# Shaping an antibody interface on ThiS

Thiamine biosynthesis protein ThiS, from Clostridia, is a small target rich in both branched hydrophobic residues and glutamates. The chemical problem for an antibody was to bury nonpolar surface without stranding charged groups away from water or a hydrogen-bonding partner.

Target sequence: MIINGTEMIFENGITITTLLTHLNLSSEKVVIEVNYEIIPKENYENHKLYKADIIEVVSFVGGG

Starting antibody Fv: VH: DVQLVESGGGLVQPGGSLRLSCTVSGISVSDYKFTWVRQAPGKGLEYIGYISLIGVTNYADSVKGRFTISKDTSKNTVYLQMNSLRAEDTAVYYCARASKEARTPDLWGQGTLVTVSS VL: DIQMTQSPSTLSASVGDRVTITCQSSQNPFSELYLSWYQQKPGKAPKLLIYWASSLQSGVPSRFSGSGSGTEFTLTISSLQPDDFATYYCAGEFYGYTFTFGQGTKLEIK

Predicted complex (target, then binder):
């Protein structure tokens, strides 16, 4: 899967929650876009990710 | 009506800097991916970079490290900051929005000309 | 890097003709290629015609169609009209790569 323009290899069908754990990121401090759509935080545990997905992740550094 | 209007083009010397603006009306810059594309005189289209819905950016190798894409949601504007300009950066610069349905640039501005010449 | 190669570079045709333009990627991508086709007239911005290889953009005449998969794609105009005089570009977004345009095909109407 592509994450911020870089290919990263994860097991097909992992959840957004599992991806964030692998990236050492807190779900409370990120915004996630999958395939040109912003994913609400309440969906992170159930939203499955696949090889062809394009993922953008931004981490809040404070203020915004 | 949805409209994208590029501005800020002009003549600049090699090594100079210039900031282009893409002023957006009818939609919010926070809701769509925006892409910059340029076209040198008499040449084809060349991808420059994008800014995602959430502000993640990506750039073509030819401009990486020299160009920066940003946006200002309060002004509903996307920017292209161009530094260390070269003669080969001379082009018409377009901004474009990708719709969620097409996921590729489907709405374009009319472009702004940048000329880099000594 | 992945390159998109169009053929022919220039095409001359008459009103009413069926024309075909091809676009080929230099690599076989791991994931599905987002392949689109654009029309550009002199002094104007590009206009999206086809996205996802074969989907017709809203407001584009049905004489335009796209096909192909993998590394080879085609744009077809079934009955050429005077308004179709333009340069045509394919564009691809590849998994792990930047968005890339083909070099263009200039369609000249006799």
């Amino acid at each position: 899967m592509i994450i911020n323009g870089t290919e990263m290899i994860f097991e097909n069908g992992i959840t957004i929650t599992t991806l964030l754990t692998h990236l050492n990121l807190s779900s409370e401090k990120v915004v996630i876009e999958v395939n040109y759509e912003i994913i609400p935080k309440e969906n992170y545990e159930n939203h499955k990710l696949y090889k062809a997905d394009i993922i953008e992740v931004v981490s809040f550094v404070g203020g915004g | 009506d949805v409209q994208l209007v590029e501005s800020g083009g002009g003549l600049v010397q090699p090594g100079g800097s210039l900031r282009l603006s893409c002023t957006v009306s009818g939609i919010s810059v926070s809701d769509y991916k925006f892409t910059w594309v340029r076209q040198a005189p008499g040449k084809g289209l060349e991808y420059i970079g994008y800014i995602s819905l959430i502000g993640v950016t990506n750039y073509a190798d030819s401009v990486k490290g020299r160009f920066t894409i940003s946006k200002d949601t309060s002004k509903n504007t996307v920017y292209l900051q161009m530094n260390s300009l070269r003669a080969e950066d001379t082009a018409v610069y377009y901004c474009a929005r990708a719709s969620k349905e097409a996921r590729t640039p489907d709405l374009w501005g009319q472009g702004t000309l940048v000329t880099v010449s000594s | 890097d992945i390159q998109m190669t169009q053929s022919p570079s220039t095409l001359s045709a008459s009103v009413g003709d069926r024309v075909t333009i091809t676009c080929q990627s230099s690599q076989n991508p791991f994931s599905e290629l987002y392949l689109s086709w654009y029309q550009q007239k002199p002094g104007k911005a590009p206009k999206l015609l086809i996205y996802w290889a074969s989907s017709l953009q809203s407001g584009v005449p049905s004489r335009f169609s796209g096909s192909g998969s993998g590394t080879e794609f085609t744009l077809t105009i079934s009955s050429l009209q005077p308004d179709d005089f333009a340069t045509y570009y394919c564009a691809g977004e590849f998994y792990g790569y930047t968005f890339t345009f083909g070099q263009g095909t200039k369609l000249e109407i006799k």

Nothing was measured: every structure and every effect on binding was a model's prediction. HC and LC mark the antibody's heavy and light chains, each numbered sequentially. Each trial was built on and compared with the working design, the best up to that point. The starting Fv had no reliable docking pose.

## HC CDR1, HC CDR2 and LC CDR3

Trial 1 made HC S52G/L53R in CDR2, and predicted affinity decreased. The pair removed a hydroxyl and replaced a hydrophobic side chain with a cation, but neither version docked convincingly, so contacts could not explain the result.

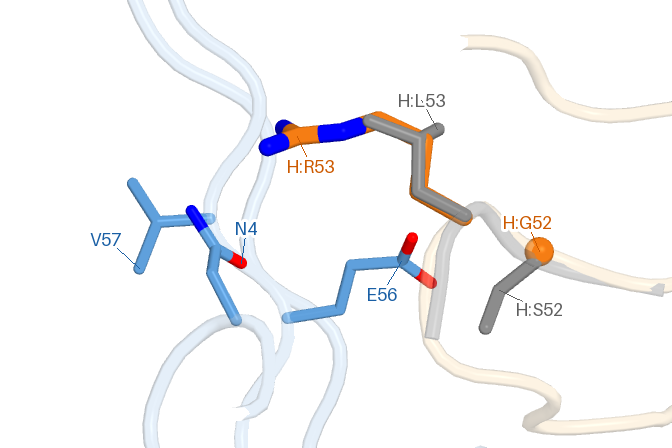
HC S52G/L53R near target N4, E56 and V57, with the old binder laid onto the new pose; old side chains are gray, new ones orange and target residues blue. In every panel, a dashed line is a polar contact in that particular model; a bond that most other predictions lack is treated as absent in the text.

In trial 2, HC K33W/I54L/V56Y was predicted to diminish binding. Large aromatics entered CDR1 and CDR2, yet the placement on ThiS remained too uncertain to interpret.

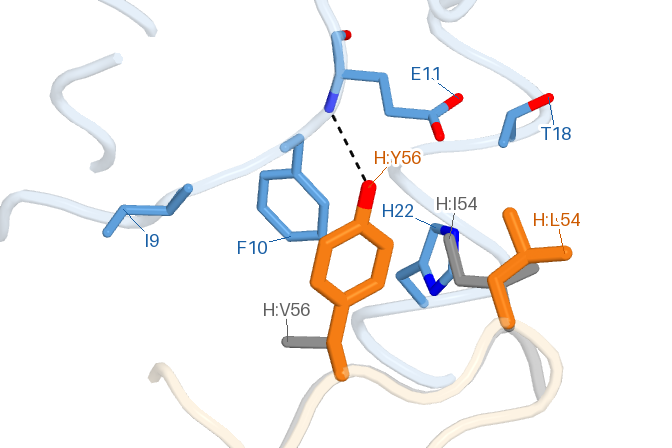
HC I54L/V56Y near target I9, F10, E11, T18 and H22, with the old binder laid onto the new pose.

Trial 3, LC E93L/T98L, was expected to be a weaker binder. Making CDR3 more hydrophobic in this way still gave no trustworthy pose, and the starting Fv remained the working design.

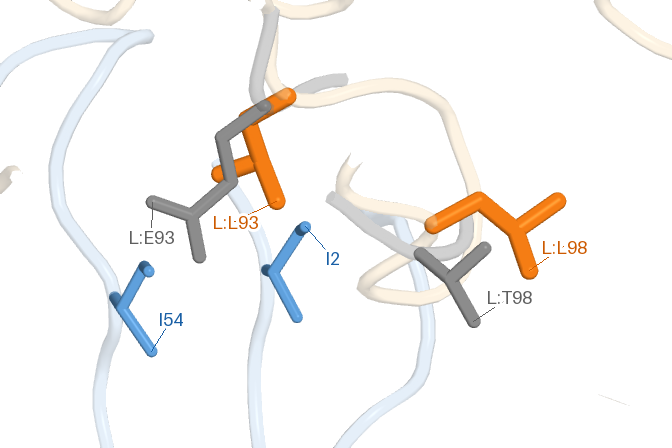
LC E93L/T98L near target I2 and I54, with the old binder laid onto the new pose.

Trial 4 combined HC K33V with LC E93F, and predicted affinity increased. A defined pose emerged, with HC V33 against target Y36 and LC F93 against target I54. Replacing two charges with nonpolar groups plausibly made these surfaces easier to bury. Since earlier combinations containing HC W33 or LC L93 had not helped, shape or pairing probably mattered too. Both mutations were carried forward.

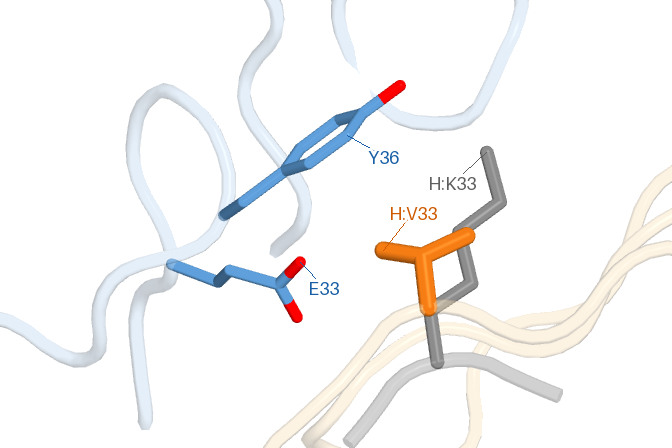
HC K33V with target E33 and Y36.

In trial 5, HC I54L/N58Y with LC Y97N was predicted to boost binding. HC L54 kept the isoleucine's packing on target V31, E33, I38 and V58 and its backbone hydrogen bond to E33, but lost contact with target E56 and V57. Where HC N58 had only grazed target G5, the tyrosine lay against target N4, G5 and E56, hydrogen-bonding to the G5 backbone and to E56. LC N97 gave up packing on target I2, G5 and I54 for its own hydrogen bond to E56.

Elsewhere, HC Y50 and S52 let go of target E56, while HC L53, LC Y34 and LC Y95 gained packing. The new donors probably suited the carboxylate, though no mutation was tested alone. All three entered the working design.

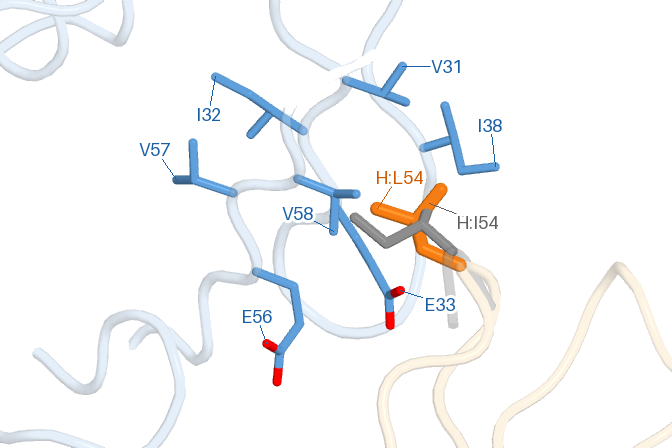
HC I54L among target V31, I32, E33, I38, E56, V57 and V58.

## Around target E7, E33 and E56

Trial 6 joined HC R103A to LC Y95E/F99Q, and predicted affinity decreased sharply. In HC CDR3, the alanine still touched target Y36 but lost the arginine's backbone hydrogen bond to it and its packing on target N35. LC Y95 had rested on target I2 and E7 and hydrogen-bonded to E7. The glutamate reached target T6 and bonded to the E7 backbone, but left I2 and brought two negative charges together. LC Q99 lost a marginal contact with target Y36. Repulsion and lost packing probably outweighed a new bond from LC Y34 to target N35.

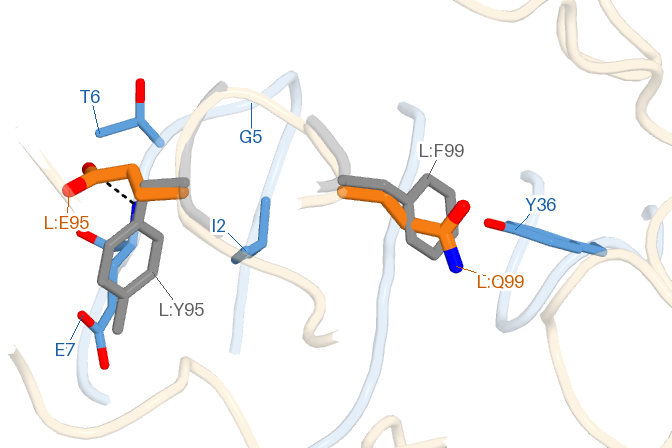
LC Y95E/F99Q with target I2, G5, T6, E7 and Y36.

Trial 7, HC S52T/L54F with LC S31P, was expected to be a much weaker binder. No dependable pose remained. Previously, HC S52 had hydrogen-bonded to target E33, HC L54 had covered the neighboring hydrophobic patch, and LC S31 had touched target A52. A bulky ring may have fitted that patch poorly, or proline may have distorted LC CDR1.

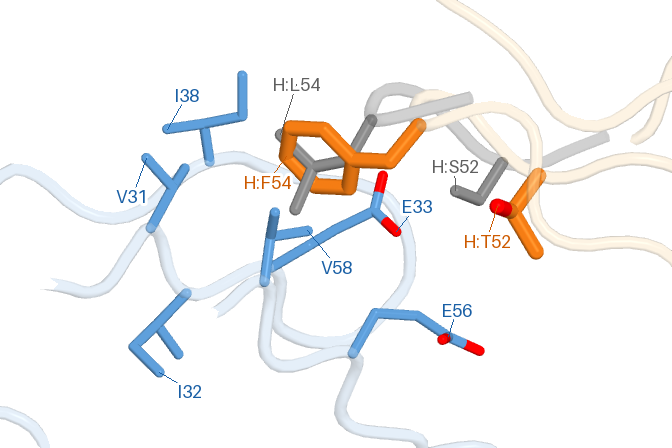
HC S52T/L54F with target V31, I32, E33, I38, E56 and V58.

In trial 8, HC Y58N with LC F30W/N97R was predicted to diminish binding. Restoring HC N58 erased the tyrosine's packing and hydrogen bonds. LC W30 kept the phenylalanine's contacts with target M1, I2 and A52, but not D53. LC R97 touched target G5 and turned the hydrogen bond to target E56 into a salt bridge, and HC Y50 bonded to E56 again. However, LC Y95 left target I2, and LC G96 lost its backbone-to-backbone bond with target G5. The added charge pairing apparently did not cover these losses.

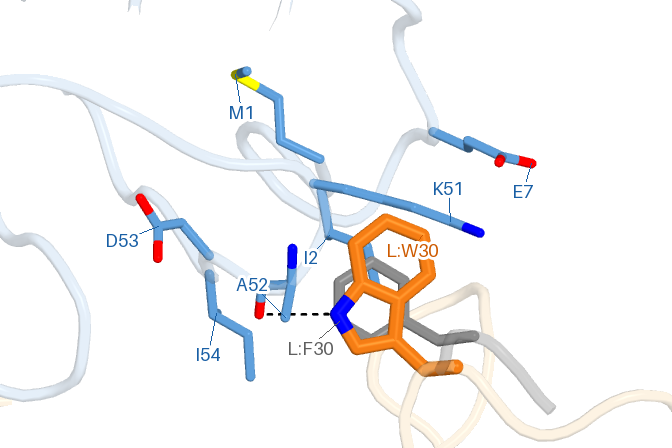
LC F30W with target M1, I2, E7, K51, A52, D53 and I54.

## Around target Y36 and A52

Trial 9 made only HC V33L, and predicted affinity decreased steeply. Leucine still touched target Y36, but the pose shifted. HC Y58 lost target N4, HC K100 lost its hydrogen bond to the target Y36 backbone, and LC Y34 lost packing on target A52. The site seemed to have room for valine but not for a longer side chain, consistent with the poor docking of the lysine and tryptophan designs.

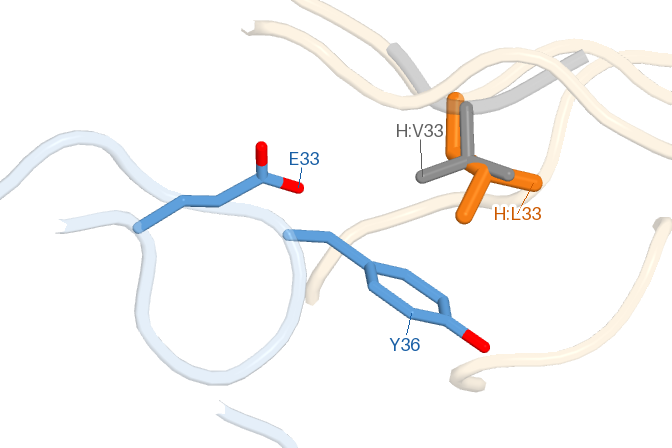
HC V33L with target E33 and Y36.

The single mutation of trial 10, LC Y34L in CDR1, was predicted to diminish binding. Leucine kept contact with target I54 but lost both the packing on target A52 and the hydrogen bond to its backbone. HC R103 bonded to that backbone instead, while HC V56 left target E56 and HC Y58 lost its bond to target G5. The cost may have come partly from this wider loosening.

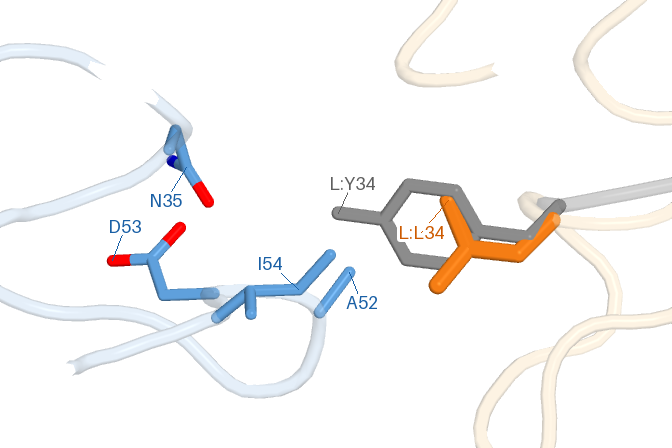
LC Y34L with target N35, A52, D53 and I54.

Trial 11 paired HC Y50W/L54M with LC Y95M and was expected to be a far weaker binder. It no longer docked reliably. The mutations disturbed HC Y50 on target Y36, HC L54 on the target V31 patch and LC Y95 on target I2 and E7 all at once, so the cause could not be assigned.

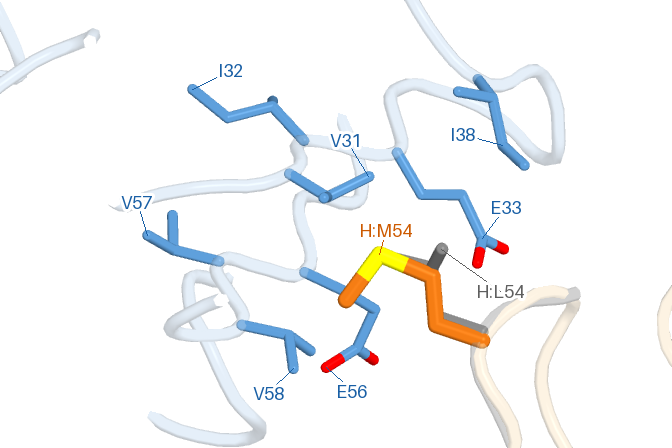
HC L54M near target V31, I32, E33, I38, E56, V57 and V58, with the variant laid onto the earlier design's pose.

With HC S52T and LC Y34L/Y95E in trial 12, predicted affinity decreased. Threonine preserved the hydrogen bond to target E33. LC L34 again ceded the target A52 backbone to HC R103, and LC E95 again crowded the charge of target E7. HC L53 and V56 lost packing on target E37 and E56, respectively. The milder outcome suggested that HC S52T alone had not caused the collapse in trial 7, nor LC Y95E alone the large drop in trial 6.

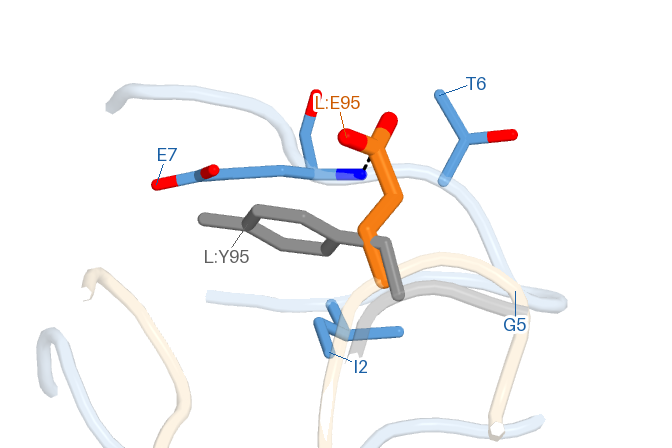
LC Y95E with target I2, G5, T6 and E7.

## The interface rim and the CDR3 loops

Trial 13 introduced HC D31G in CDR1, which was predicted to boost binding. Both residues only brushed target Y36, but HC K100 exchanged its bond to the Y36 backbone for a salt bridge with target E37. Removing a carboxylate may have eased the approach to an acidic surface, or glycine may have relaxed the loop. The mutation was kept.

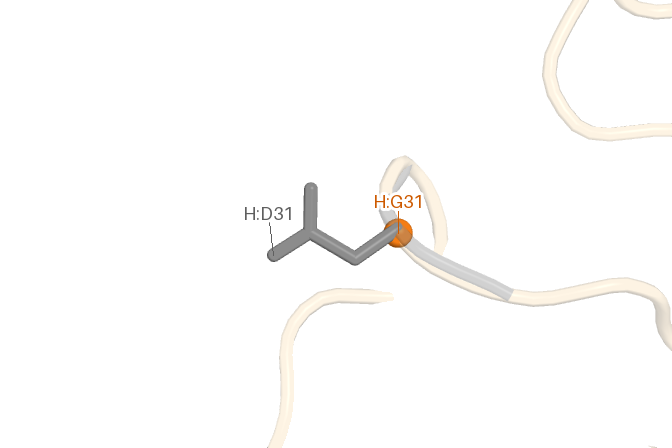
HC D31G, with no target residue close enough to be drawn.

Trial 14, LC Y34A/Y95V/F99Y, was expected to be a stronger binder. LC V95 retained packing on target I2 and E7 and added T6, without the charge that glutamate had brought. LC A34 made no lasting contact, but HC R103 took over the bond to the target A52 backbone and LC F30 reached target I54. LC Y99, like the phenylalanine, scarcely met target Y36. HC Y50 lost Y36, and HC K100 switched back from target E37 to the Y36 backbone. LC Y34 was thus dispensable in this combination, which became the working design.

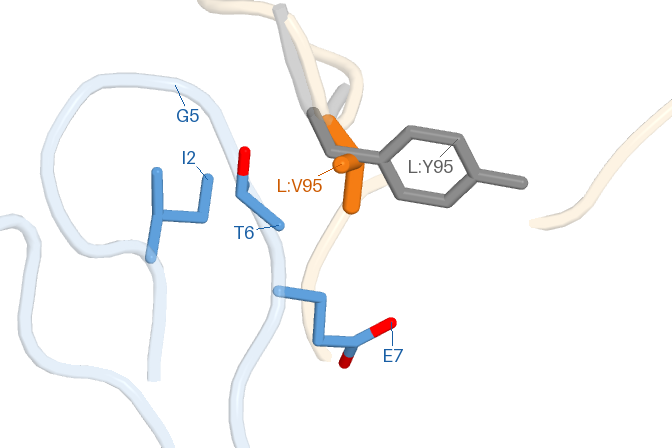
LC Y95V with target I2, G5, T6 and E7.

Trial 15 combined HC A102V in CDR3 with LC L33T in CDR1, and predicted affinity increased. Neither position held a steady target contact before or after, so any benefit was probably indirect, perhaps through loop shape. HC Y50 regained target Y36, and HC K100 traded its backbone bond for the target E37 salt bridge again. Both mutations were retained.

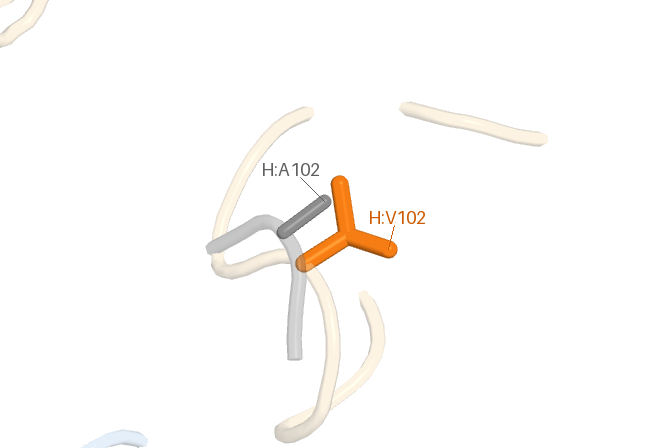
HC A102V, with no target residue close enough to be drawn.

In trial 16, LC T33L/F93L/V95Y was predicted to diminish binding greatly. LC L33 stayed off the target, and LC L93 touched target I54 as the phenylalanine had. LC Y95 lost target T6 but hydrogen-bonded to E7. These small contact changes did not explain so large a drop, although undoing two retained mutations and shrinking the side chain on target I54 could each have contributed.

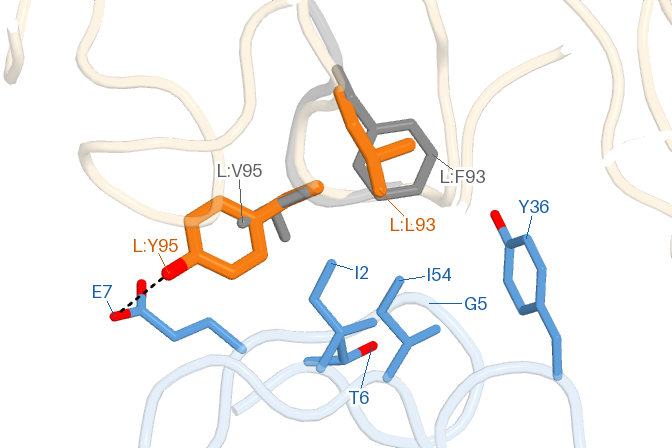
LC F93L/V95Y with target I2, G5, T6, E7, Y36 and I54.

## What the ThiS surface favored

The best design came from trial 15. It had a confidently modelled interface and was expected to be a far stronger binder than the starting Fv.

Final Fv: VH: DVQLVESGGGLVQPGGSLRLSCTVSGISVSGYVFTWVRQAPGKGLEYIGYISLLGVTYYADSVKGRFTISKDTSKNTVYLQMNSLRAEDTAVYYCARASKEVRTPDLWGQGTLVTVSS VL: DIQMTQSPSTLSASVGDRVTITCQSSQNPFSETALSWYQQKPGKAPKLLIYWASSLQSGVPSRFSGSGSGTEFTLTISSLQPDDFATYYCAGFFVGNTYTFGQGTKLEIK

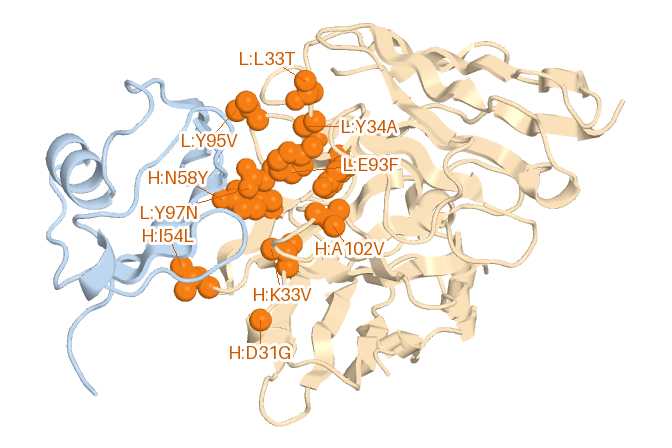
The whole final complex, with the target in pale blue, the binder in pale orange and side chains that differ from the start as orange spheres.

The predictions favored closely fitted nonpolar side chains. Target Y36 was surrounded by compact HC V33 together with HC Y50, L53, A98, K100 and R103. Branched, aliphatic HC L54 covered target V31, I38 and V58. Aromatic LC F30 and F93 shared target I54, with F30 extending to target M1 and I2, while small LC V95 lay on target I2, T6 and E7.

Polar groups had specific partners. Target E33 accepted hydrogen bonds from the HC S52 hydroxyl and the HC L53 and L54 backbones. Target E56 paired with neutral donors, HC Y58 and LC N97, and the target G5 backbone with HC Y58 and LC G96. Long, basic side chains served target E37 through HC K100, and target N35 and the A52 backbone through HC R103.

The predictions argued most directly against HC V33L, against LC Y34L on its own, and against keeping the aspartate at HC 31. With less certainty, because the mutations came in groups, they disfavored an acid beside target E7, phenylalanine or methionine at HC 54, leucine at LC 93, and removal of HC Y58 or R103.